The binder covers a patch on the lactose/cellobiose-specific IIB subunit of an Atopobiaceae PTS system, where the C-terminal helix lies beside the end of an earlier helix, a short loop and the start of the chain. This surface mixes isoleucines with lysines, whose long side chains offer both a hydrocarbon stem and a charged tip.

Target sequence: MKKIDLFCSAGMSTSMLANKMQEVADAHGIQVKVEAFSSTAIDFQVEHDTPDCILLGPQVRFSFDDVNAKYGAKIPVGVIESADYGNLNGERVLKMAISLIKRGSTA

The binder is a 117-residue nanobody, which starts as: QVQLQESGGGLVQAGGSLRLSCAASGSDLRIYDFGWYRQAPGKQRELVAVIISSLTEYADSVKGRFTISRDNAKNTVYLQMDSLRPEDTAVYYCNAFDFVGGNEEYWGQGTQVTVSS

Folding the sequences together gives this model.
């Protein structure tokens, strides 16, 4: 089971996006678990329940360079586009995560 | 455990079409997902398309022109390439991987696609 973790400055919107992504994955029979966390929880999650992909919400995109420098060699890191986040586009964000797992990190 | 053989490459004029095939053989083929990569001379190999279960995704440069598909009965993966451009010229590689299970990856030998202007 691949683990995809979303991190943002907390809030219902990130959890709703994670749920939309999970619905798309389940509909396609893709073995992933998508969960949302506060951006302050990145280190804890990597250390205690390591994800296969880190997605940063647009509100915390300024953290990309630091997060990618710290974890990007082993865990692909990406930034969710503002339009996809605002529209809760679970399909586009899930496809981004899958591409990152295959290719590696992008801003 | 998995062997991949690409075919269908060749020379085609810009605007033309080709269909690449990747015949897979081996055990437990159903656990694998597939992708197409390409490498032009002097460039790094790049992902072109991937199919994981029934979900597909493409490189931006080929979206709307290329289609990946899979025929489980024939154990064959296809890349339909339409509206070809000279910049699509490359060796195309089929890739099989276990998306969930870890580090197992298999590659074909590649098939040359050349698009003339």
């Amino acid at each position: 089971m691949k683990k995809i973790d979303l991190f943002c400055s907390a809030g219902m919107s990130t959890s709703m996006l994670a749920n939309k992504m999970q619905e798309v994955a389940d509909a396609h029979g893709i073995q992933v678990k998508v969960e949302a966390f506060s951006s302050t929880a990145i280190d804890f999650q990597v250390e205690h329940d390591t994800p296969d992909c880190i997605l940063l919400g647009p509100q915390v995109r300024f953290s990309f360079d630091d997060v990618n420098a710290k974890y990007g060699a082993k865990i692909p890191v990406g930034v969710i586009e503002s339009a996809d986040y605002g529209n809760l586009n679970g399909e586009r964000v899930l496809k981004m995560a899958i591409s990152l797992i295959k290719r590696g990190s992008t801003a | 455990q998995v062997q991949l053989q690409e075919s269908g490459g060749g020379l085609v004029q810009a605007g033309g079409s080709l269909r690449l095939s990747c015949a897979a053989s081996g055990s437990d083929l159903r656990i694998y997902d597939f992708g197409w990569y390409r490498q032009a001379p002097g460039k790094q190999r790049e992902l072109v398309a991937v199919i994981i279960s029934s979900l597909t995704e493409y490189a931006d440069s080929v979206k709307g022109r290329f289609t990946i598909s899979r025929d489980n009965a024939k154990n064959t993966v296809y890349l339909q390439m339409d509206s070809l451009r000279p910049e699509d010229t490359a060796v195309y590689y089929c890739n099989a991987f276990d998306f969930v299970g870890g580090n197992e990856e298999y590659w074909g030998q590649g098939t040359q696609v050349t698009v003339s202007s």

Residues are numbered sequentially along each chain, not by an antibody scheme. All structures and outcomes here are computed predictions, and none has been checked by experiment.

In the starting model, the binder's CDR2 lies against target His28, Ile30 and Lys95. CDR3 reaches the target's N-terminus and C-terminal helix, and framework Tyr37 hydrogen-bonds to target Lys102. Each round applies mutations chosen by a script to the current lead, the best design up to that point.

## Round 1: positions 56 and 95

Taken as a whole, the Thr56→Ala/Asn95→Gly variant is predicted to bind the target far less tightly than the starting design. Binder Thr56 has a backbone hydrogen bond with target Lys95, and binder Asn95 hydrogen-bonds to target Lys102. Glycine removes the amide side chain and may loosen the base of CDR3, but the variant has no reliable pose and the two mutations cannot be separated. The starting design remains the current lead.

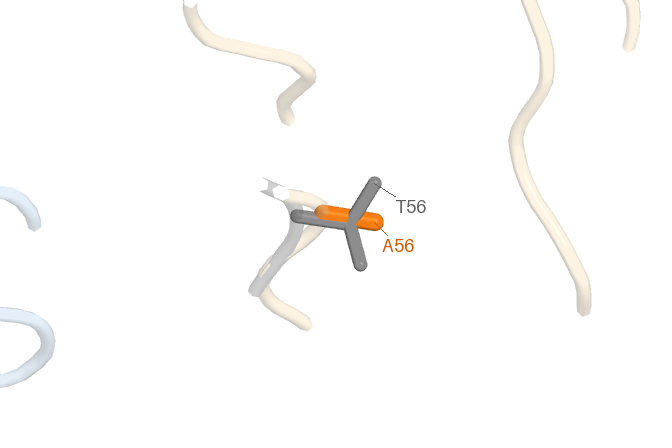
Thr56→Ala is laid onto the earlier pose, with the old side chain gray and the new one orange; target residues, blue in other close-ups, are too distant to be drawn. Only one of the repeated predictions is pictured each time, with dashes for its possible hydrogen bonds; the text follows the consensus of the predictions, so the two can differ.

## Round 2: positions 54 and 55

What is modeled here is Ser54→Gly/Leu55→Ala, and it appears to impair binding severely. In CDR2, Ser54 hydrogen-bonds to target His28, while Leu55 rests against target His28, Ile30 and Lys95. Trimming both removes a hydroxyl and much nonpolar surface, which probably explains why the variant finds no convincing placement. Neither mutation is kept.

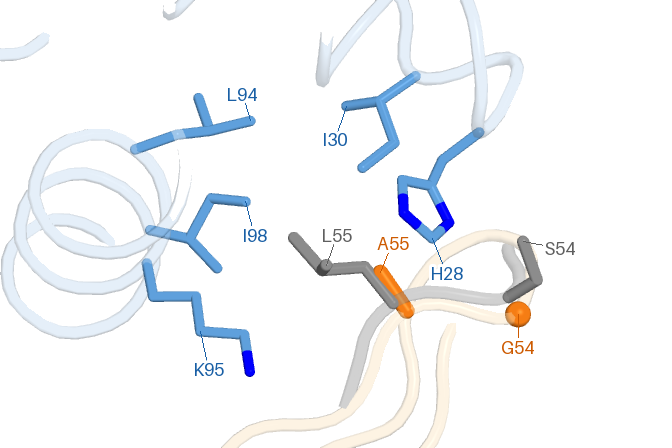
Ser54→Gly/Leu55→Ala is overlaid on the earlier pose beside target His28, Ile30, Leu94, Lys95 and Ile98.

## Round 3: position 97

The Phe97→Met variant is predicted to bind the target much worse. Phe97 in CDR3 lies against target Lys102, whereas the methionine variant cannot be placed with confidence. A flat, rigid ring may support the lysine stem better than a flexible chain does. Phe97 stays.

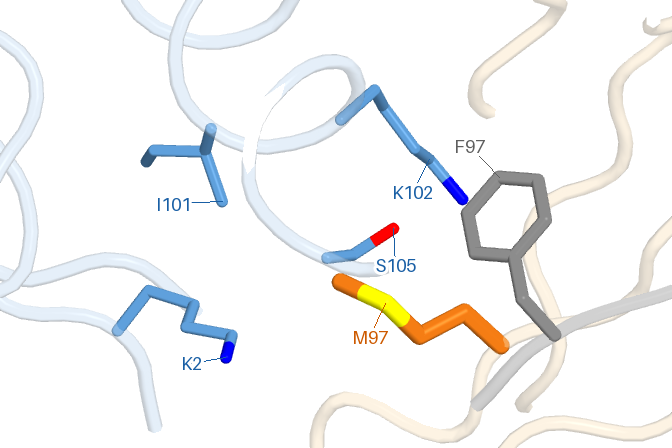
Phe97→Met is shown with target Lys2, Ile101, Lys102 and Ser105.

## Round 4: positions 53 and 100

The modeled complex with the Ser53→Val/Val100→Thr variant is far weaker than that of the current lead. Ser53 in CDR2 only grazes target His28, Gly29 and Ile30, while Val100 in CDR3 contacts target Met1 and Gln31. Threonine keeps valine's shape but puts a hydroxyl in place of a methyl, which may suit that contact poorly. No dependable pose emerges, and this round alone cannot assign the loss. The pair is dropped.

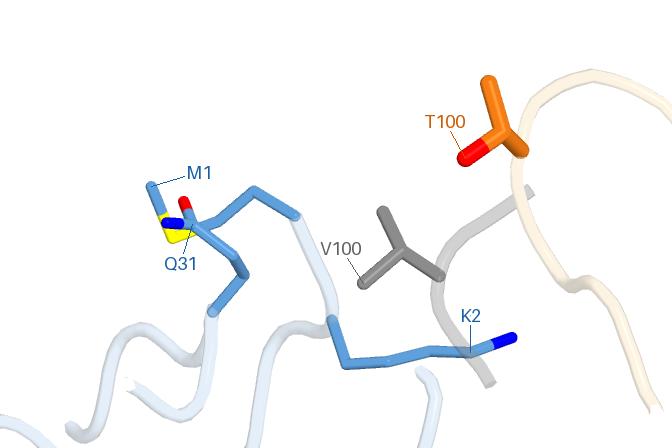
Val100→Thr is superimposed on the earlier pose near target Met1, Lys2 and Gln31.

## Round 5: position 52

Status of Ile52→Leu: predicted affinity greatly diminished versus the current lead. Ile52 in CDR2 touches target Ile30, and with leucine the binding geometry becomes uncertain. The two side chains differ only in branching, and the contacts do not explain so large an effect. The current lead is unchanged.

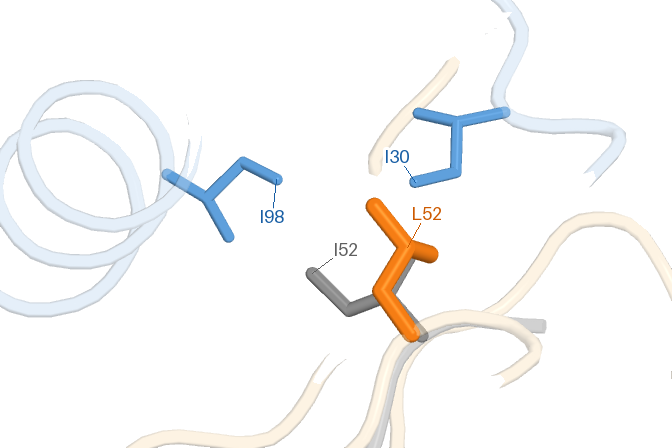
Ile52→Leu is shown beside target Ile30 and Ile98.

## Round 6: positions 53 and 57

Judged against the current lead, Ser53→Val/Glu57→Asp confers improved binding in the model. Where serine hardly met the target loop, Val53 now sits against target Ile30, a natural pairing of branched hydrocarbons. Asp57 keeps the contact that glutamate made with target Lys95, and binder Val100 loses its packing against target Gln31.

The new nonpolar contact is a plausible source of the gain, though the shorter acid may contribute. Since valine is tolerated here, suspicion for round 4 shifts toward Thr100. Both mutations are carried forward.

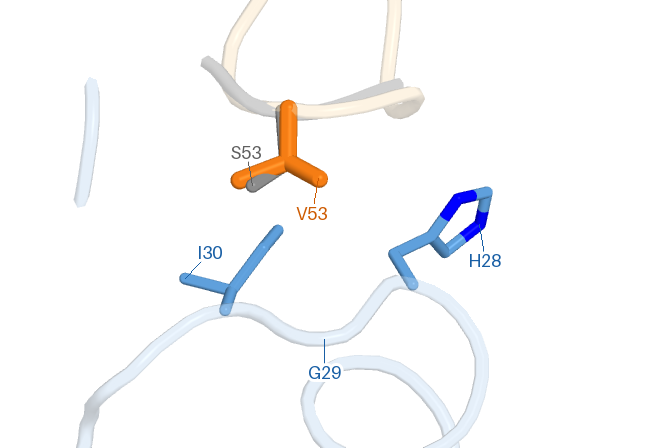
Ser53→Val is shown with target His28, Gly29 and Ile30.

## Round 7: positions 55 and 57

Taken together, Leu55→Tyr/Asp57→Ser is expected to give much looser binding than the current lead. Binder Leu55 fits among target His28, Ile30 and Lys95 and has a backbone hydrogen bond with that histidine, while Asp57 leans on the same lysine. Tyrosine may be too bulky, and serine removes a negative charge near a positive one. Without a trustworthy pose, either could be responsible. Both are discarded.

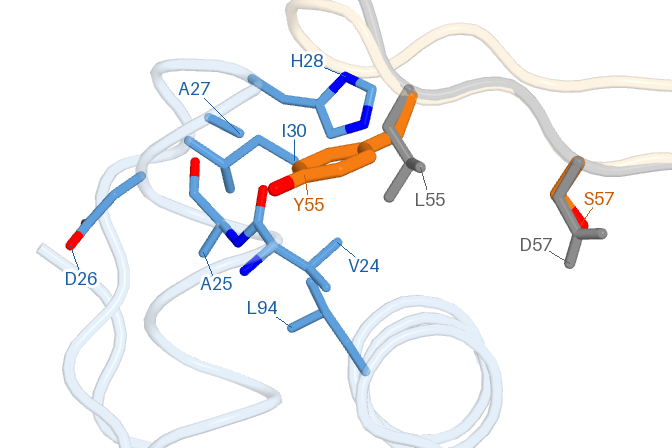
Leu55→Tyr/Asp57→Ser is laid onto the earlier pose with target Val24 through His28, Ile30 and Leu94.

## Round 8: positions 99 and 100

The modeled change is Phe99→Met/Val100→Gln, and it appears to weaken binding sharply. Binder Phe99 nestles among target Lys2, Val32, Ile98 and Ile101, with a backbone hydrogen bond to Lys2, while Val100 now only brushes the target. The variant has no well-defined placement. Losing the ring from this largely hydrophobic site seems the likelier cause, although it is not isolated. The current lead stands.

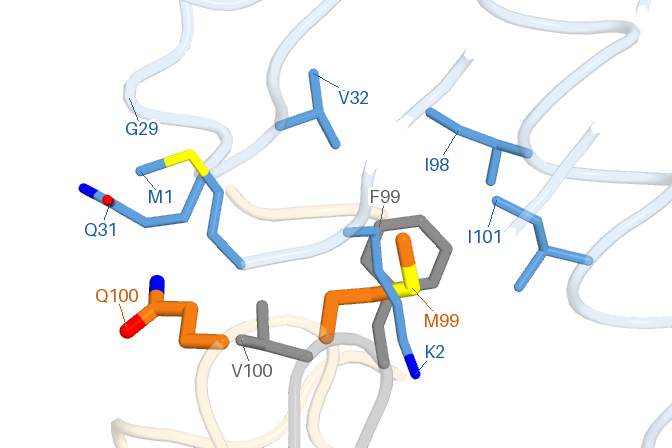
Phe99→Met/Val100→Gln is shown with target residues including Lys2, Gln31, Val32, Ile98 and Ile101.

## Round 9: positions 31 and 54

The Ile31→Asn/Ser54→Thr variant is predicted to bind the target better. Position 31 in CDR1 makes no consistent contact before or after, and Thr54 preserves serine's hydrogen bond to target His28. The gains appear in CDR3, where Phe99 picks up target Ile30 and Val100 settles against target Met1 and Gln31. This suggests a small adjustment in how the loops sit, which either mutation could cause. Both enter the current lead.

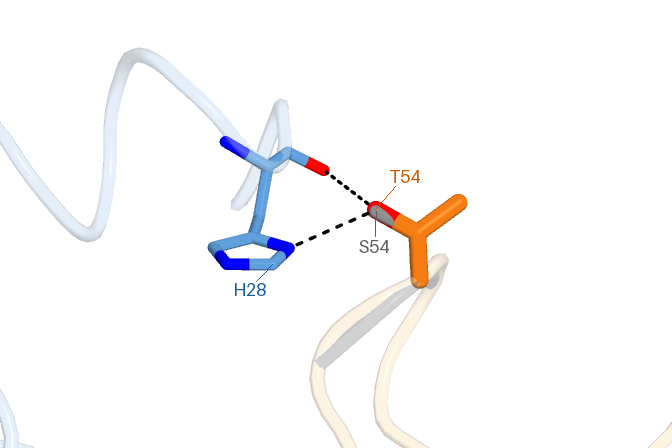
Ser54→Thr is shown next to target His28.

## Round 10: position 52

The complex with the Ile52→Leu variant is computed to be tighter than that of the current lead. Both the old and new side chains contact target Ile30 and Ile98. Elsewhere, binder Asp33 gains packing and a salt bridge with target Lys102, and Asp57 forms a salt bridge with target Lys95. In exchange, binder Glu105 loses its bridge to Lys102, and binder Phe99 and Val100 let go of target Ile30 and Met1, respectively.

This same mutation fares very badly in round 5. The four substitutions adopted since then presumably seat the binder in a way that accommodates leucine, a reminder that a result depends on its sequence background. Leu52 is kept.

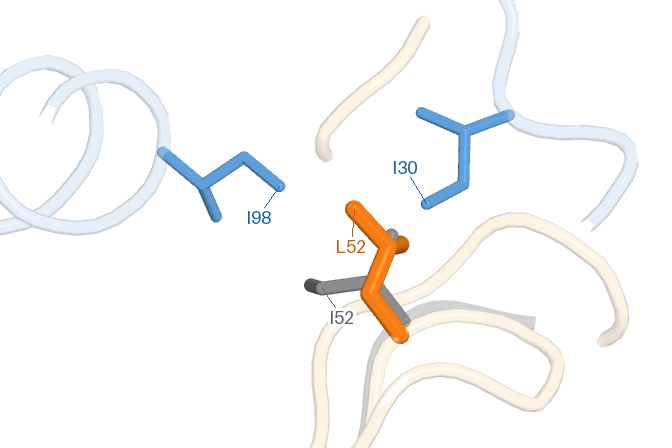
Ile52→Leu is shown with target Ile30 and Ile98.

## Round 11: position 100

Status of Val100→Thr: computed affinity far below that of the current lead. Binder Val100 rests against target Gln31, and the threonine variant yields no reliable pose. This time the mutation is isolated, which supports its role in round 4. A hydroxyl may be costly to shield from water or may disturb CDR3, though the modest contact hardly accounts for the size of the loss. Val100 stays.

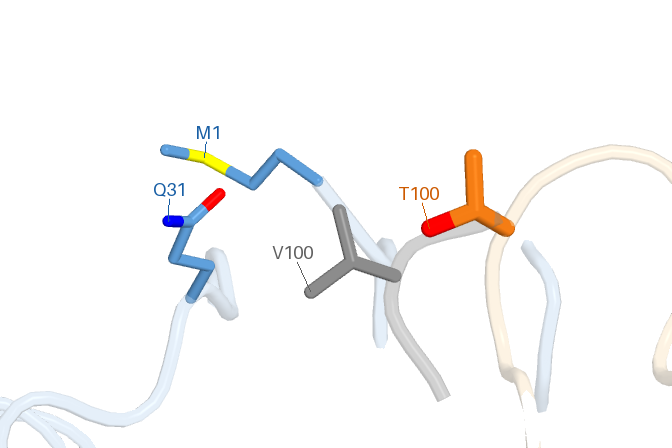
Val100→Thr is overlaid on the earlier pose beside target Met1 and Gln31.

## Round 12: position 101

Judged against the current lead, Gly101→Asp confers greatly diminished predicted binding. Gly101 in CDR3 has a backbone hydrogen bond with target Lys2. An acid near a lysine might look attractive, yet the variant cannot be positioned with any certainty. The loop may need a backbone conformation that glycine adopts more easily than other residues. Gly101 is retained.

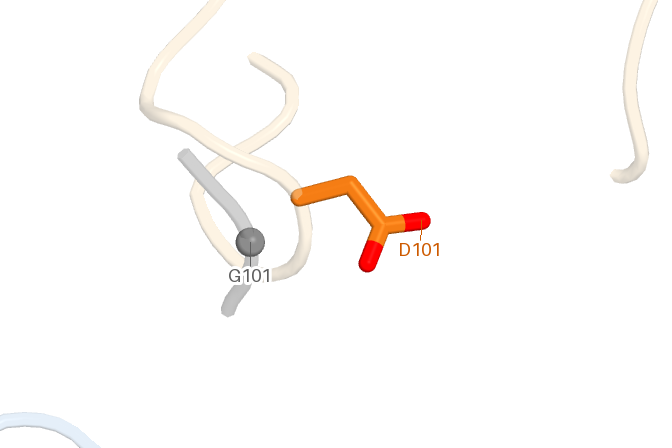
Gly101→Asp is laid onto the earlier pose, with no target residue near enough to be drawn.

## Round 13: position 52

Taken alone, Leu52→Asn is expected to make binding far less tight than in the current lead. Binder Leu52 spans target Ile30 and Ile98, and no convincing pose survives its replacement. Asparagine is similar in size, but its amide would find no hydrogen-bond partner on those isoleucine side chains, so polarity is the likely problem. Leu52 remains.

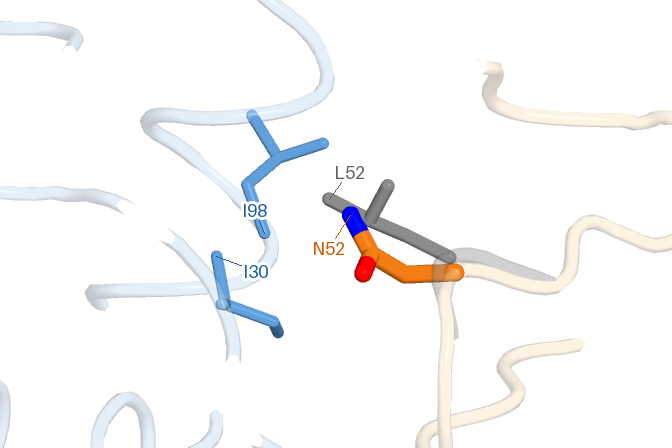
Leu52→Asn is superimposed on the earlier pose with target Ile30 and Ile98.

## Round 14: position 57

What is modeled in this case is Asp57→Trp, and it appears to impair binding greatly. Binder Asp57 both touches target Lys95 and pairs with its charge. Tryptophan still touches the lysine and also reaches target Ile98, but the salt bridge disappears and binder Phe97 loses contact with target Ile101. The added nonpolar surface apparently fails to repay those losses. The mutation is rejected.

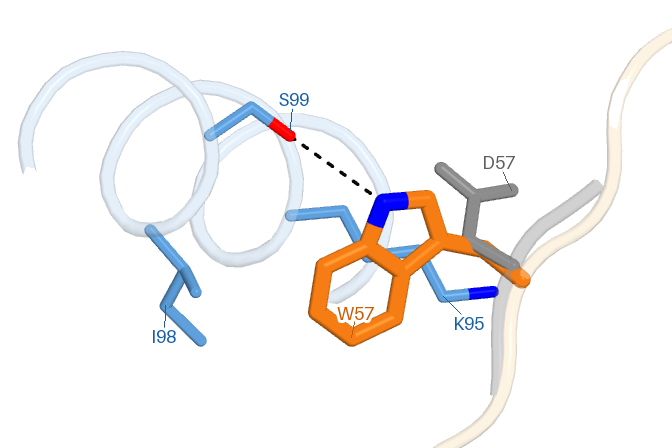
Asp57→Trp is shown with target Lys95, Ile98 and Ser99.

## Round 15: positions 31 and 57

The Asn31→Tyr/Asp57→Leu variant binds the target much worse in the prediction. Binder Asn31 only skims target Gln31, whereas Asp57 holds the salt bridge to target Lys95. The variant's placement is unresolved. Losing the charge would fit round 14, but a large ring in CDR1 may also do harm. Neither mutation is adopted.

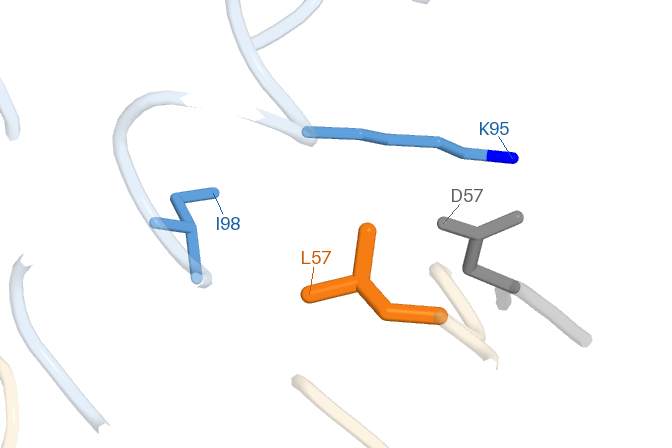
Asp57→Leu is shown beside target Lys95 and Ile98.

## Round 16: positions 99 and 101

The complex with the Phe99→Ile/Gly101→Asp variant is predicted to be far looser than that of the current lead. Both original residues have backbone hydrogen bonds with target Lys2, and the phenylalanine also contacts target Val32, Ile98 and Ile101. No credible pose results. Asp101 is already very damaging alone, so this says little about isoleucine at binder position 99. The current lead is unchanged.

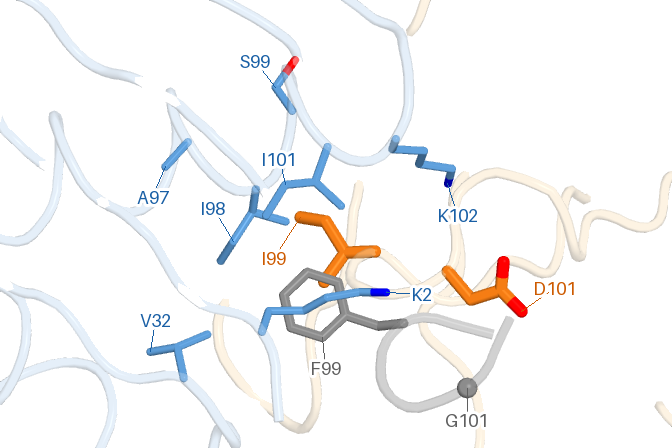
Phe99→Ile/Gly101→Asp is overlaid on the earlier pose with target residues including Lys2, Val32, Ile98, Ile101 and Lys102.

## Round 17: position 33

Status of Asp33→Leu: predicted affinity improved over the current lead. In CDR1, leucine keeps aspartate's packing against target Lys102 but gives up the salt bridge, and binder Glu105 regains its own bridge to that lysine. A reasonable reading is that leucine covers the hydrocarbon stem while glutamate serves the charged tip. Unlike in round 14, another acid takes over from the one removed. Leu33 is carried forward.

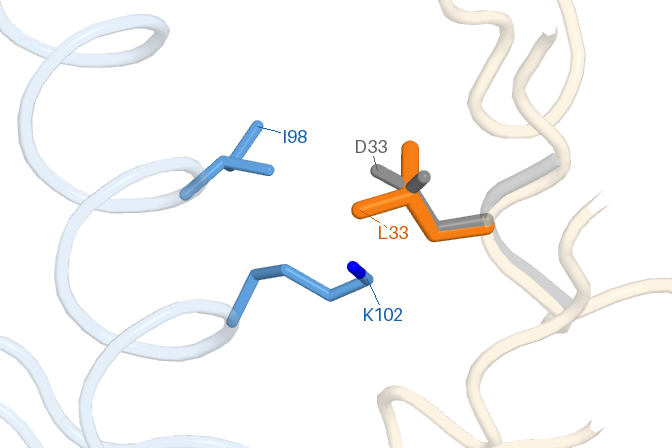
Asp33→Leu is shown with target Ile98 and Lys102.

## Round 18: position 53

Judged against the current lead, Val53→Phe confers much weaker modeled binding. Binder Val53 lies against target Ile30, and the phenylalanine variant has no dependable pose. Both residues are hydrophobic, so the ring is probably too large for the space beside the target loop. Val53 stays.

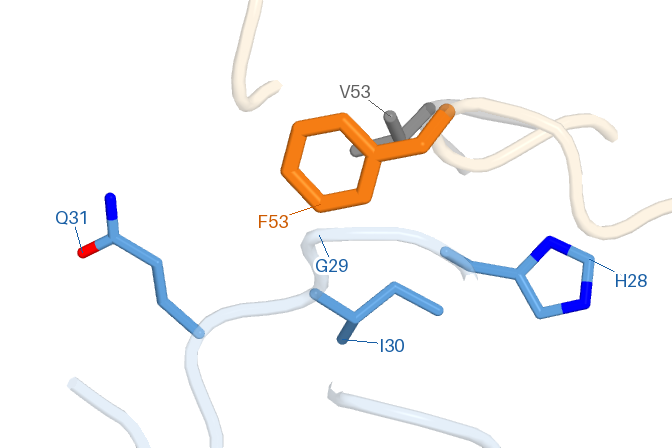
Val53→Phe is laid onto the earlier pose beside target His28, Gly29, Ile30 and Gln31.

## The resulting design and what the target favors

The best design is the round 17 variant, which carries Ile31→Asn/Asp33→Leu/Ile52→Leu/Ser53→Val/Ser54→Thr/Glu57→Asp. It is predicted to bind far better than the start, with a confidently modeled interface.

Final sequence: QVQLQESGGGLVQAGGSLRLSCAASGSDLRNYLFGWYRQAPGKQRELVAVILVTLTDYADSVKGRFTISRDNAKNTVYLQMDSLRPEDTAVYYCNAFDFVGGNEEYWGQGTQVTVSS

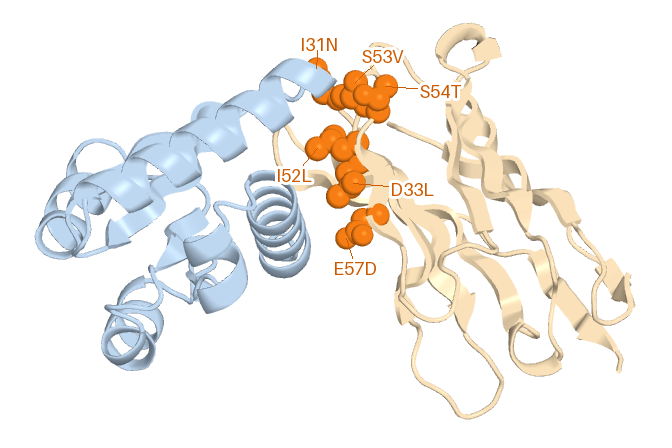
The whole final complex shows the target in pale blue and the binder in pale orange, with side chains that differ from the start as orange spheres.

The predictions favor aliphatic side chains of moderate size around target Ile30, supplied by binder Leu52, Val53 and Leu55, although leucine at 52 helps only in the later background. Next to them, a small hydroxyl-bearing residue at binder position 54 hydrogen-bonds to target His28. In CDR3, the models favor an aromatic ring at 97 against the target's C-terminal helix and, on evidence from paired mutations only, another at 99 against target Val32, Ile98 and Ile101.

The target's lysines organize the rest of the modeled interface. Lys95 pairs with binder Asp57. Lys102 receives nonpolar cover from binder Leu33 and Phe97, hydrogen bonds from Tyr37 and Asn95, and a countercharge from Glu105. Target Lys2 is held by backbone hydrogen bonds with binder Phe99 and Gly101 and a hydrogen bond with Asn103.

On the binder, the predictions argue against polar replacements at 52 and 100, a bulky ring at 53, trimming 54 and 55 together, and aspartate in place of Gly101. They also suggest keeping an acid that pairs with a target lysine unless another is positioned to take its place.